How does a binder grip a surface that mixes greasy side chains, backbone groups in need of hydrogen bonds, and carboxylates that are costly to strip of water? That is the problem at this site, a stretch of β-strand flanked by acidic loops on a Microbacterium protein of the 4'-phosphopantetheinyl transferase family. Our binder is a nanobody, and numbering runs sequentially along each chain, with no antibody scheme. All structures and binding effects here are inferred by computation, not observed.

Target sequence, possibly a single domain: MRTVVAIGRVGASRSDEAVSAAAASNAARALAVRVAGECFGIGVGKAEIVRLEGGRPVLVPACGLSVSLSHSGTMVAAAVSDGAVGVDVQRQRPVRPGLIERYFAGVWGDARGRAEADAIELWSCMESAAKLTGLGIARFLREHVLHAEGSGWRVEASPATAEGLLAFTRVLWSDDRYVLSVASGRPGAIVEVRWFDADSASSASSS

Starting nanobody: DVQLQASGGGSVQAGGSLRLSCVASQNISSFSNMGWYRQVPGSQRERVALITKDSAKVAGSVEGRFTISRDNAKNSIYLQMNNLKPEDSAVYYCRALKGQIYWGQGTQVTVSS

Structure prediction before any mutation:
Amino acid sequence: MRTVVAIGRVGASRSDEAVSAAAASNAARALAVRVAGECFGIGVGKAEIVRLEGGRPVLVPACGLSVSLSHSGTMVAAAVSDGAVGVDVQRQRPVRPGLIERYFAGVWGDARGRAEADAIELWSCMESAAKLTGLGIARFLREHVLHAEGSGWRVEASPATAEGLLAFTRVLWSDDRYVLSVASGRPGAIVEVRWFDADSASSASSS
Amino acid sequence: DVQLQASGGGSVQAGGSLRLSCVASQNISSFSNMGWYRQVPGSQRERVALITKDSAKVAGSVEGRFTISRDNAKNSIYLQMNNLKPEDSAVYYCRALKGQIYWGQGTQVTVSS
């Protein structure tokens, strides 16, 4: 199983407030198509991103690859994998006291007191895992149990559902302004992080 | 497969200083960030300092007293702790991020009044 996560900036010198959601969404889709081509051999112009009902992005025509997209501020991220994948990028920000306790009440299986990551890092990881499952974050947290595992979390469906969904999530990269996380369906997934310029993210013009 | 070795803890009287060191088994210039965390028994670890290629920051509770620095040639980061207070007593952990989070073993700091 191979997973590639591309990350890049839109409008290199602009403030976070100058980037429109549409521009960021287009850049994330372009990154995904570029990664599919450069890393997985999908011919340029032979695949595009469309959204299923509910908003989940997919590559069409079907090519055995999964995609996940995220953007925050001036940052965009795209994950492409031959297995299930979720990705999330978040601006660094203070997390209100008690927010983690309120949203994560009842979800910890064994390691609630273990500080594997900062609160914003934990939140980003759970967003990635929720995207992998296709659920919104609130429903995801109600229906799953979290276990500390290695440098991240193993996430499994609540025993009451008995569906056996399994996700693994961790922080991939961060700096003083952003956090990047990923979720996969298997432990020990090899994840390659690649940095792209905003200008190069418009690779559709170069096909 | 990144190993981190923290050292430099010990006992000191209030107002004293200590310098913590953390040596990585790999070239730290490739790391996304590194930092220092501390934990008192029964509490969660809290971030004390974070260093990246472009910035170094400490928590507000230790601002003006603690300084984080790095030495790429020695694959090391440091935490200079000045004007120590009893509430700084904790186990201090080094953390690195390179595609995933890595933790070092803790080093005990004890500040007596």
């Amino acid at each position: 199983m191979r997973t590639v996560v591309a990350i890049g900036r839109v409008g290199a010198s602009r403030s976070d407030e100058a980037v429109s959601a549409a521009a960021a969404s287009n850049a994330a889709r372009a990154l995904a198509v570029r990664v599919a081509g450069e890393c997985f051999g999908i011919g340029v112009g032979k695949a595009e991103i469309v959204r299923l009902e509910g908003g989940r992005p997919v590559l069409v025509p079907a090519c055995g690859l999964s995609v996940s997209l995220s953007h925050s501020g001036t940052m965009v991220a795209a994950a492409v994998s031959d297995g299930a994948v979720g990705v999330d990028v978040q601006r660094q920000r203070p997390v209100r006291p008690g927010l983690i306790e309120r949203y994560f009440a009842g979800v910890w299986g064994d390691a609630r007191g273990r500080a594997e990551a900062d609160a914003i890092e934990l939140w980003s990881c759970m967003e990635s895992a929720a995207k992998l499952t296709g659920l919104g974050i609130a429903r995801f947290l109600r229906e799953h149990v979290l276990h500390a595992e290695g440098s991240g979390w193993r996430v499994e469906a609540s025993p009451a559902t008995a569906e056996g969904l399994l996700a693994f999530t961790r922080v991939l990269w961060s700096d003083d302004r952003y956090v990047l996380s990923v979720a996969s369906g298997r432990p020990g997934a090899i994840v390659e992080v690649r940095w792209f310029d905003a200008d190069s993210a418009s690779s559709a013009s170069s096909s | 497969d990144v190993q981190l070795q923290a050292s430099g803890g010990g006992s000191v009287q209030a107002g004293g200083s200590l310098r913590l060191s953390c040596v990585a088994s790999q070239n730290i210039s490739s790391f996304s960030n590194m930092g220092w965390y501390r934990q008192v028994p029964g509490s969660q670890r809290e971030r004390v300092a974070l260093i990246t290629k472009d910035s170094a920051k400490v928590a507000g509770s230790v601002e003006g007293r603690f300084t984080i620095s790095r030495d790429n040639a020695k694959n090391s980061i440091y935490l200079q702790m000045n004007n120590l207070k009893p509430e700084d007593s904790a186990v201090y952990y080094c953390r690195a991020l390179k595609g995933q989070i890595y933790w070092g073993q803790g080093t005990q700091v004890t500040v007596s009044s």

At the outset, the nanobody's CDR3 lies along target strand R170–S174, and CDR1 meets that strand at W173 and S174. CDR2 reaches the target's D175 and D176, while framework residues Y37 and R47 engage its D118. This design is the current lead, and each trial is built on and compared with the lead of the moment. Substitutions always refer to the nanobody.

Trial 1 is T52V+R95K+L97I. In CDR2, T52 rests against target D175. In CDR3, R95 forms a salt bridge with the target's helical E121, and L97 lies across the strand from V171 to S174. Predicted affinity worsens. No reliable pose emerges, so we cannot read new contacts or single out a cause. Even conservative substitutions alter chemistry: these remove a hydroxyl, shorten a cation's reach and move a branch point.

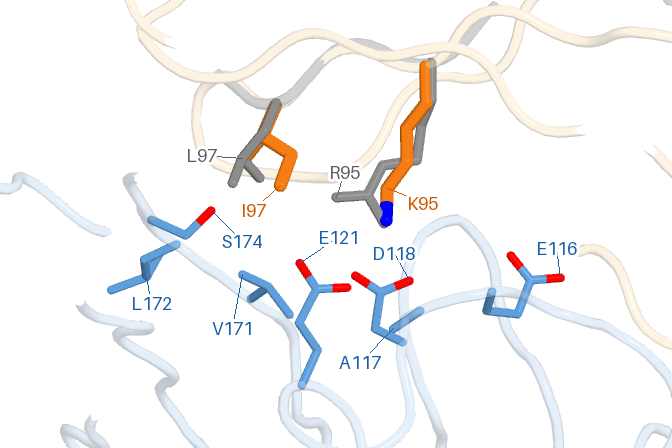
L97I and R95K overlaid on the earlier pose near target E121, V171 and L172, with old side chains gray, new ones orange and target residues blue. Only one of the repeated predictions is pictured each time, with dashes for its possible hydrogen bonds; the text counts only contacts that most of the models share.

Trial 2, S32Q+L97R+G99Y, also involves the strand that L97 covers. S32 of CDR1 touches target W173 and hydrogen-bonds to the S174 backbone, while G99 of CDR3 bonds through its backbone to target R170 and L172. The variant is predicted to bind more weakly than the current lead. Its placement is uncertain. Every replacement is larger and one brings charge to a partly nonpolar patch, but these effects cannot be separated.

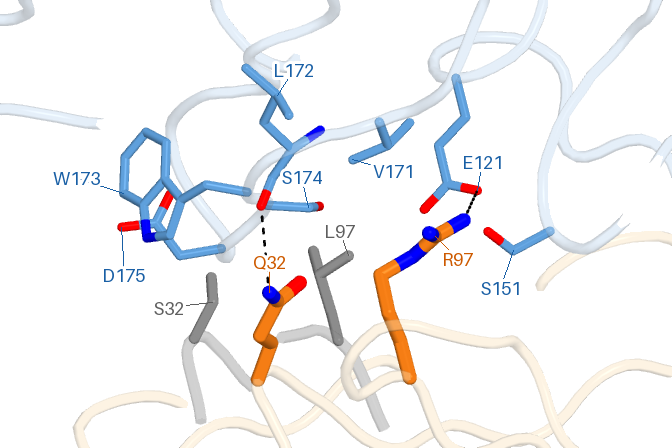
L97R and S32Q with target V171, L172, W173 and S174.

Trial 3 makes one substitution, I101R, at a CDR3 residue that leans on target V171. For predicted binding, it is detrimental. The model finds no dependable pose. Acidic residues lie nearby, but a long, charged chain is probably a poor replacement for compact hydrocarbon against valine.

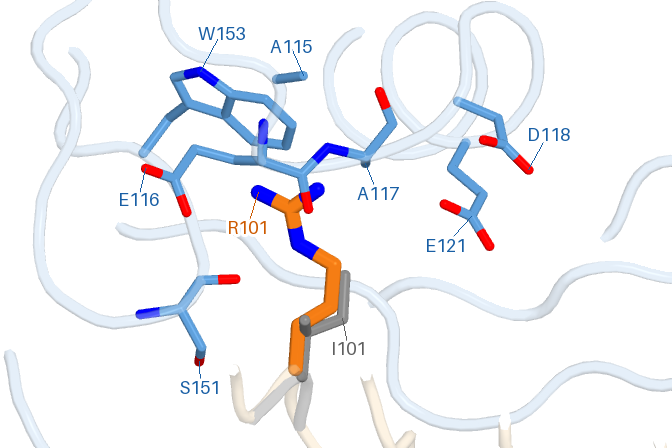
I101R overlaid on the earlier pose near target E116, D118, E121 and S151.

Trial 4 tests L97F, at the leucine spanning target V171–S174. Computed affinity falls, and the complex is left without a trustworthy geometry. Since both side chains are hydrophobic, shape is the likelier issue: a rigid ring may not fit where the nanobody approaches the strand so closely.

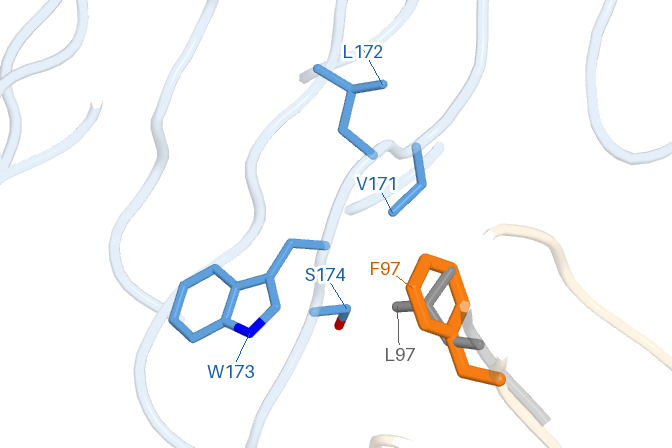
L97F with target V171, L172, W173 and S174.

Trial 5 introduces S30D in CDR1, where the serine has no lasting contact with the target. Stronger binding is expected, and this variant becomes the current lead. The aspartate has no stable partner either, although the pose shifts and nanobody I101 leaves target V171. The contacts do not explain the gain; an effect on loop conformation is one possibility.

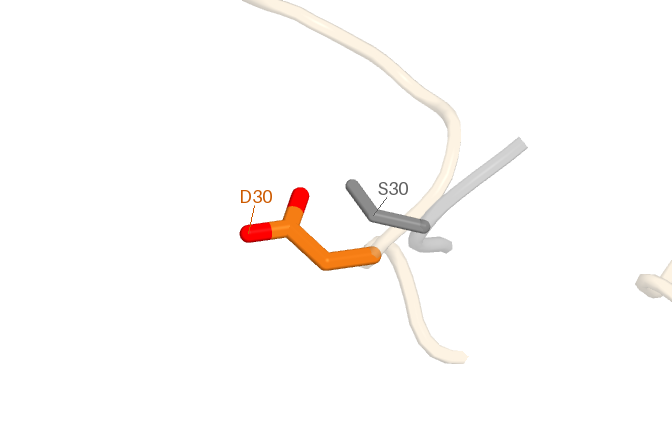
S30D, with no target residue close enough to be drawn.

Trial 6 is K53R, at a CDR2 lysine that likewise makes no persistent contact. The substitution is predicted to be beneficial, so the current lead now carries S30D+K53R. Arginine keeps the positive charge and finds no regular partner, leaving the improvement unexplained.

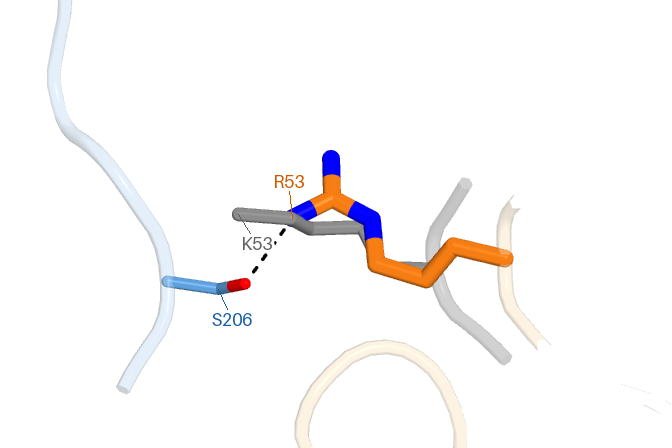
K53R with target S206.

Trial 7, S32F, replaces the serine that sits against target W173 and bonds to the S174 backbone. Modelled affinity drops sharply, with no convincing pose. Stacking on tryptophan might seem attractive, but phenylalanine has no hydroxyl and needs far more room. This position probably suits a small hydrogen-bonding side chain.

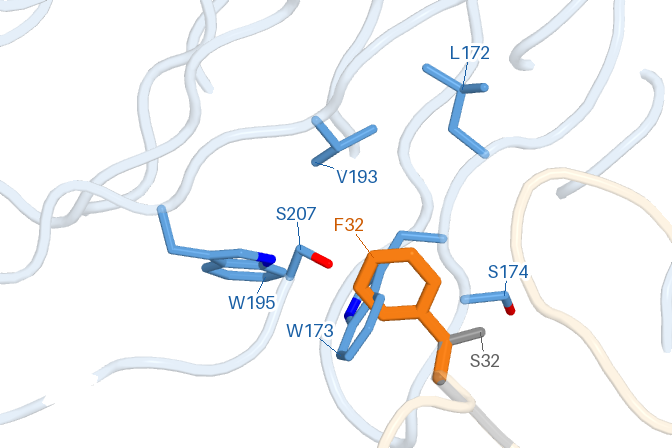
S32F overlaid on the earlier pose near target W173, S174, V193 and W195.

Trial 8 is I101Y. In the current lead, this isoleucine rests on target loop residue S151. The variant is expected to bind much more weakly. It cannot be placed with confidence, and, as with arginine here, a longer side chain with a polar tip seems hard to accommodate.

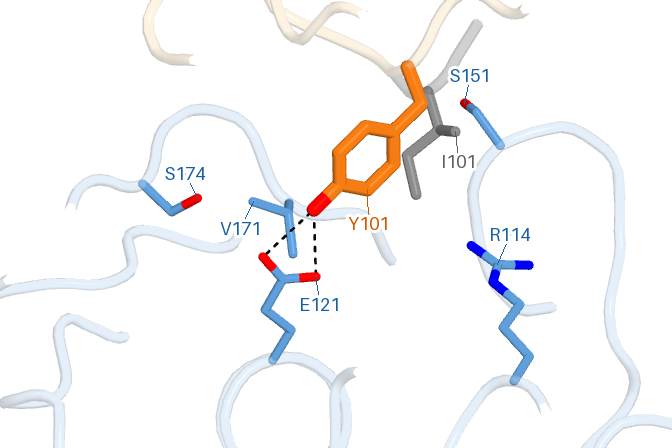
I101Y with target R114, E121, S151 and V171.

Trial 9, N33S, shortens a CDR1 residue that hydrogen-bonds to the backbone of target S174. In the prediction, it is strongly detrimental, and no pose is well defined. Serine can also make hydrogen bonds, but it may fall short of the partner that asparagine's amide reaches.

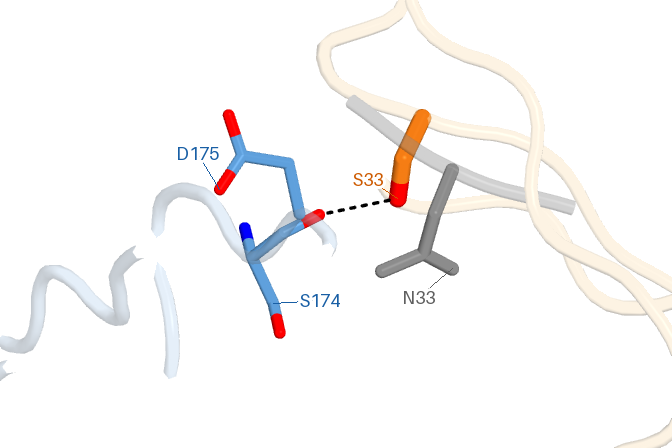
N33S with target S174 and D175.

Trial 10 combines D54Y+S55N+G99D. In CDR2, D54 has no consistent contact, whereas S55 hydrogen-bonds to target D176. G99 supplies the backbone bonds to target R170 and L172. Predicted affinity worsens greatly, and the binding mode is unresolved. A carboxylate beside the nonpolar strand could be costly, but the CDR2 changes could equally be responsible.

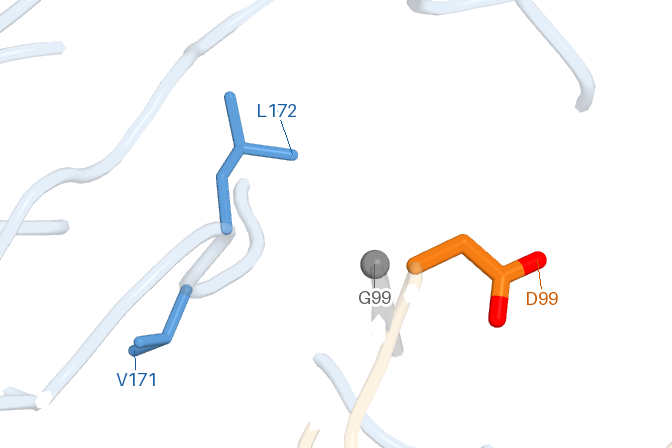
G99D with target V171 and L172.

Trial 11 is R53K+L97V+G99L. R53 has no steady partner, L97 now touches target V171, W173 and S174, and G99 still pairs with the strand. The variant is predicted to bind far more strongly. This is the new current lead, carrying S30D+L97V+G99L, with position 53 back to lysine.

K53 remains without a partner, and V97 touches only W173. L99 preserves the backbone bonds to R170 and L172 and adds packing against target V193, on another strand. The pose shifts too: nanobody N33 gains a further hydrogen bond to S174, Q100 bonds to S151, and L50 settles against D176. Meanwhile, framework residues Y37, Q44 and R47 lose contacts with target loop A115–A117. Plausibly, leucine buries nonpolar surface that glycine could not, while the smaller valine lets CDR3 reseat. The gain nevertheless belongs to the combination.

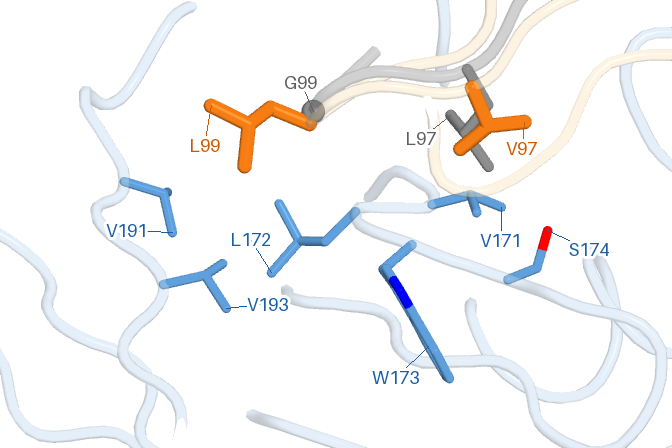
G99L and L97V with target L172, W173, V191 and V193.

Trial 12, L99V, trims the residue that pairs with the strand and reaches target V193. For computed binding, it is detrimental. Valine keeps the bonds to R170 and L172 but touches target V191 instead, and nanobody Q100 loses its backbone bond to V171. Leucine's extra reach, or its lack of β-branching, probably gives the better fit.

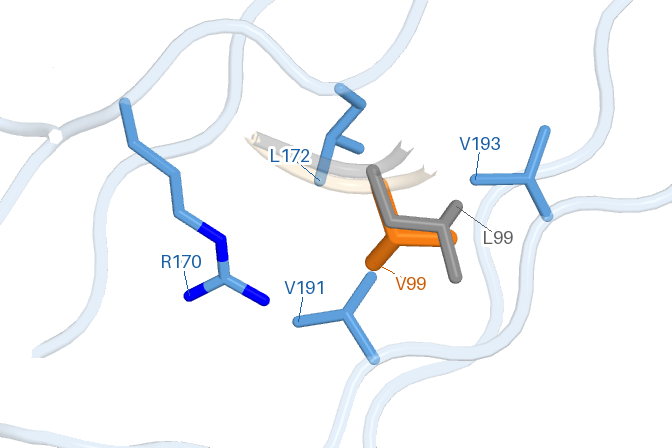
L99V with target R170, L172, V191 and V193.

Trial 13 makes L50N+L99E+Q100Y. L50 of CDR2 lies against target D176, and L99 pairs with the strand and contacts V193. Q100 of CDR3 packs and hydrogen-bonds with target S151, besides pairing with the V171 backbone. Modelled affinity declines steeply, with no credible pose. Glutamate facing valines is a reasonable suspect, though the other substitutions also alter contact residues.

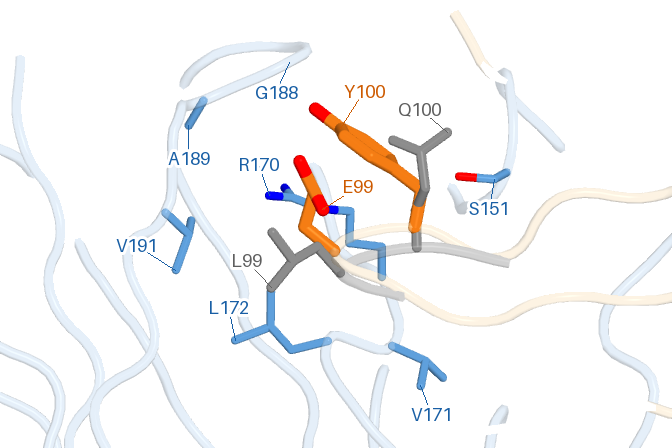
Q100Y and L99E with target S151, R170, V171, L172 and V191.

Trial 14 is S32D+N33D+R95K. S32 and N33 both hydrogen-bond to target S174, S32 also touches W173, and R95 pairs with E121. The variant is expected to bind far more weakly than the current lead. Its orientation is undetermined. The new aspartates cannot donate side-chain hydrogen bonds and may be repelled by target D175 and D176, but R95K confounds that reading.

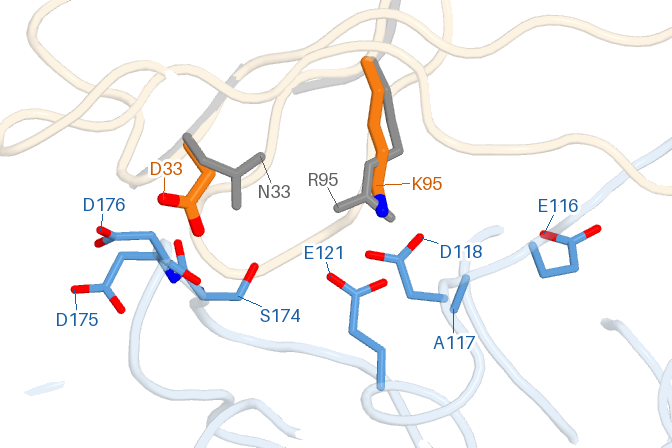
R95K and N33D overlaid on the earlier pose near target E121, S174, D175 and D176.

Trial 15 tests I101W, at an isoleucine that is back against target V171 in the current lead. The substitution is predicted to be highly detrimental. Yet tryptophan touches target A117, S151, W153 and V171, and hydrogen-bonds to the S151 backbone. As with L99V, nanobody Q100 loses its backbone bond to V171. The bulky ring may pry CDR3 from the strand, so more contact need not mean a better interface.

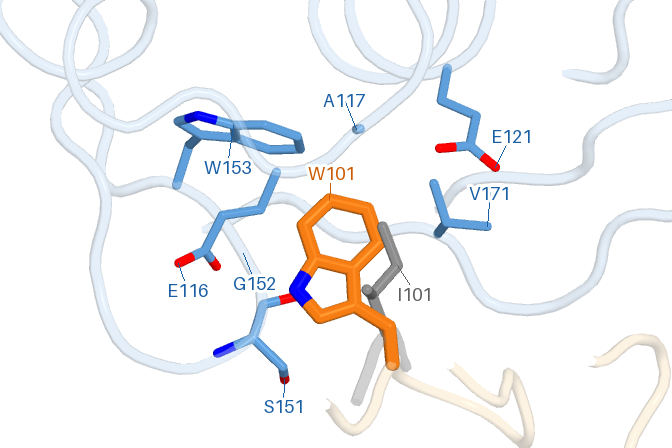
I101W with target A117, S151, W153 and V171.

Trial 16 is S55F+R95K+V97A, changing the residues that hydrogen-bond to target D176, pair with E121 and pack against W173, respectively. Predicted affinity worsens markedly, and no pose is secure. Each substitution could undermine an existing interaction. R95K appears only in combinations, so its own cost remains unknown.

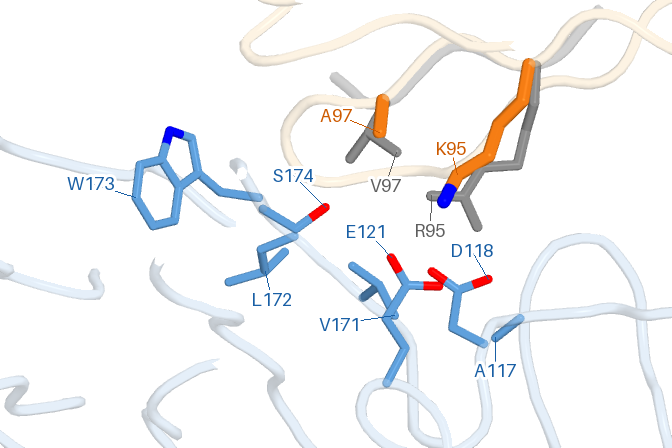
R95K and V97A overlaid on the earlier pose near target E121, V171 and W173.

The best design overall is that of trial 11, which differs from the start by S30D+L97V+G99L. It is predicted to bind far better than the starting nanobody, with moderate confidence in the modelled interface.

Final nanobody: DVQLQASGGGSVQAGGSLRLSCVASQNISDFSNMGWYRQVPGSQRERVALITKDSAKVAGSVEGRFTISRDNAKNSIYLQMNNLKPEDSAVYYCRAVKLQIYWGQGTQVTVSS

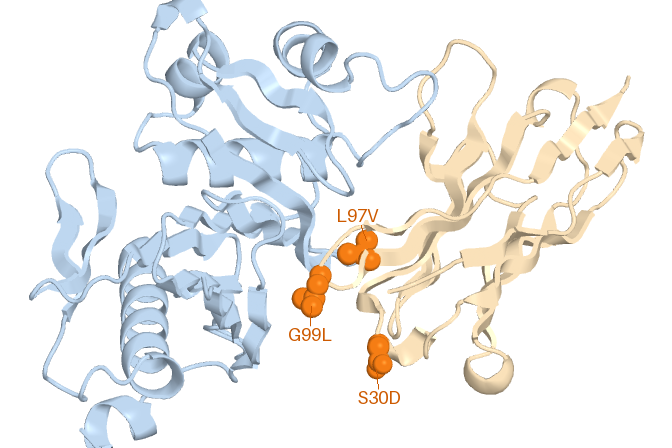
The final complex, with the target pale blue, the nanobody pale orange and side chains that differ from the start as orange spheres.

What does this target want? The predictions favor a CDR3 whose backbone, at positions 99 and 100, pairs with target R170–L172. Around that pairing they favor aliphatic side chains of the appropriate size: valine at 97 against W173, leucine at 99 reaching V193, and isoleucine at 101 against V171. Polar residues secure the margins, with nanobody S32 and N33 bonding to target S174, and Q100 to S151. Aspartate at 30 is also preferred, for no evident reason.

The best model meets the target's acids with cations and hydroxyls: nanobody R47 and Y37 at D118, R95 at E121, and K57 and S55 at D176. None of these is tested alone, so their individual importance is less certain.

The predictions argue against aromatic rings at nanobody positions 32, 97 and 101, arginine at 101, and shortening N33 or L99. Acidic residues at 32, 33 and 99 also fare poorly, though only in combinations. Above all, the models favor side chains that fit against the strand without disturbing its backbone hydrogen bonds.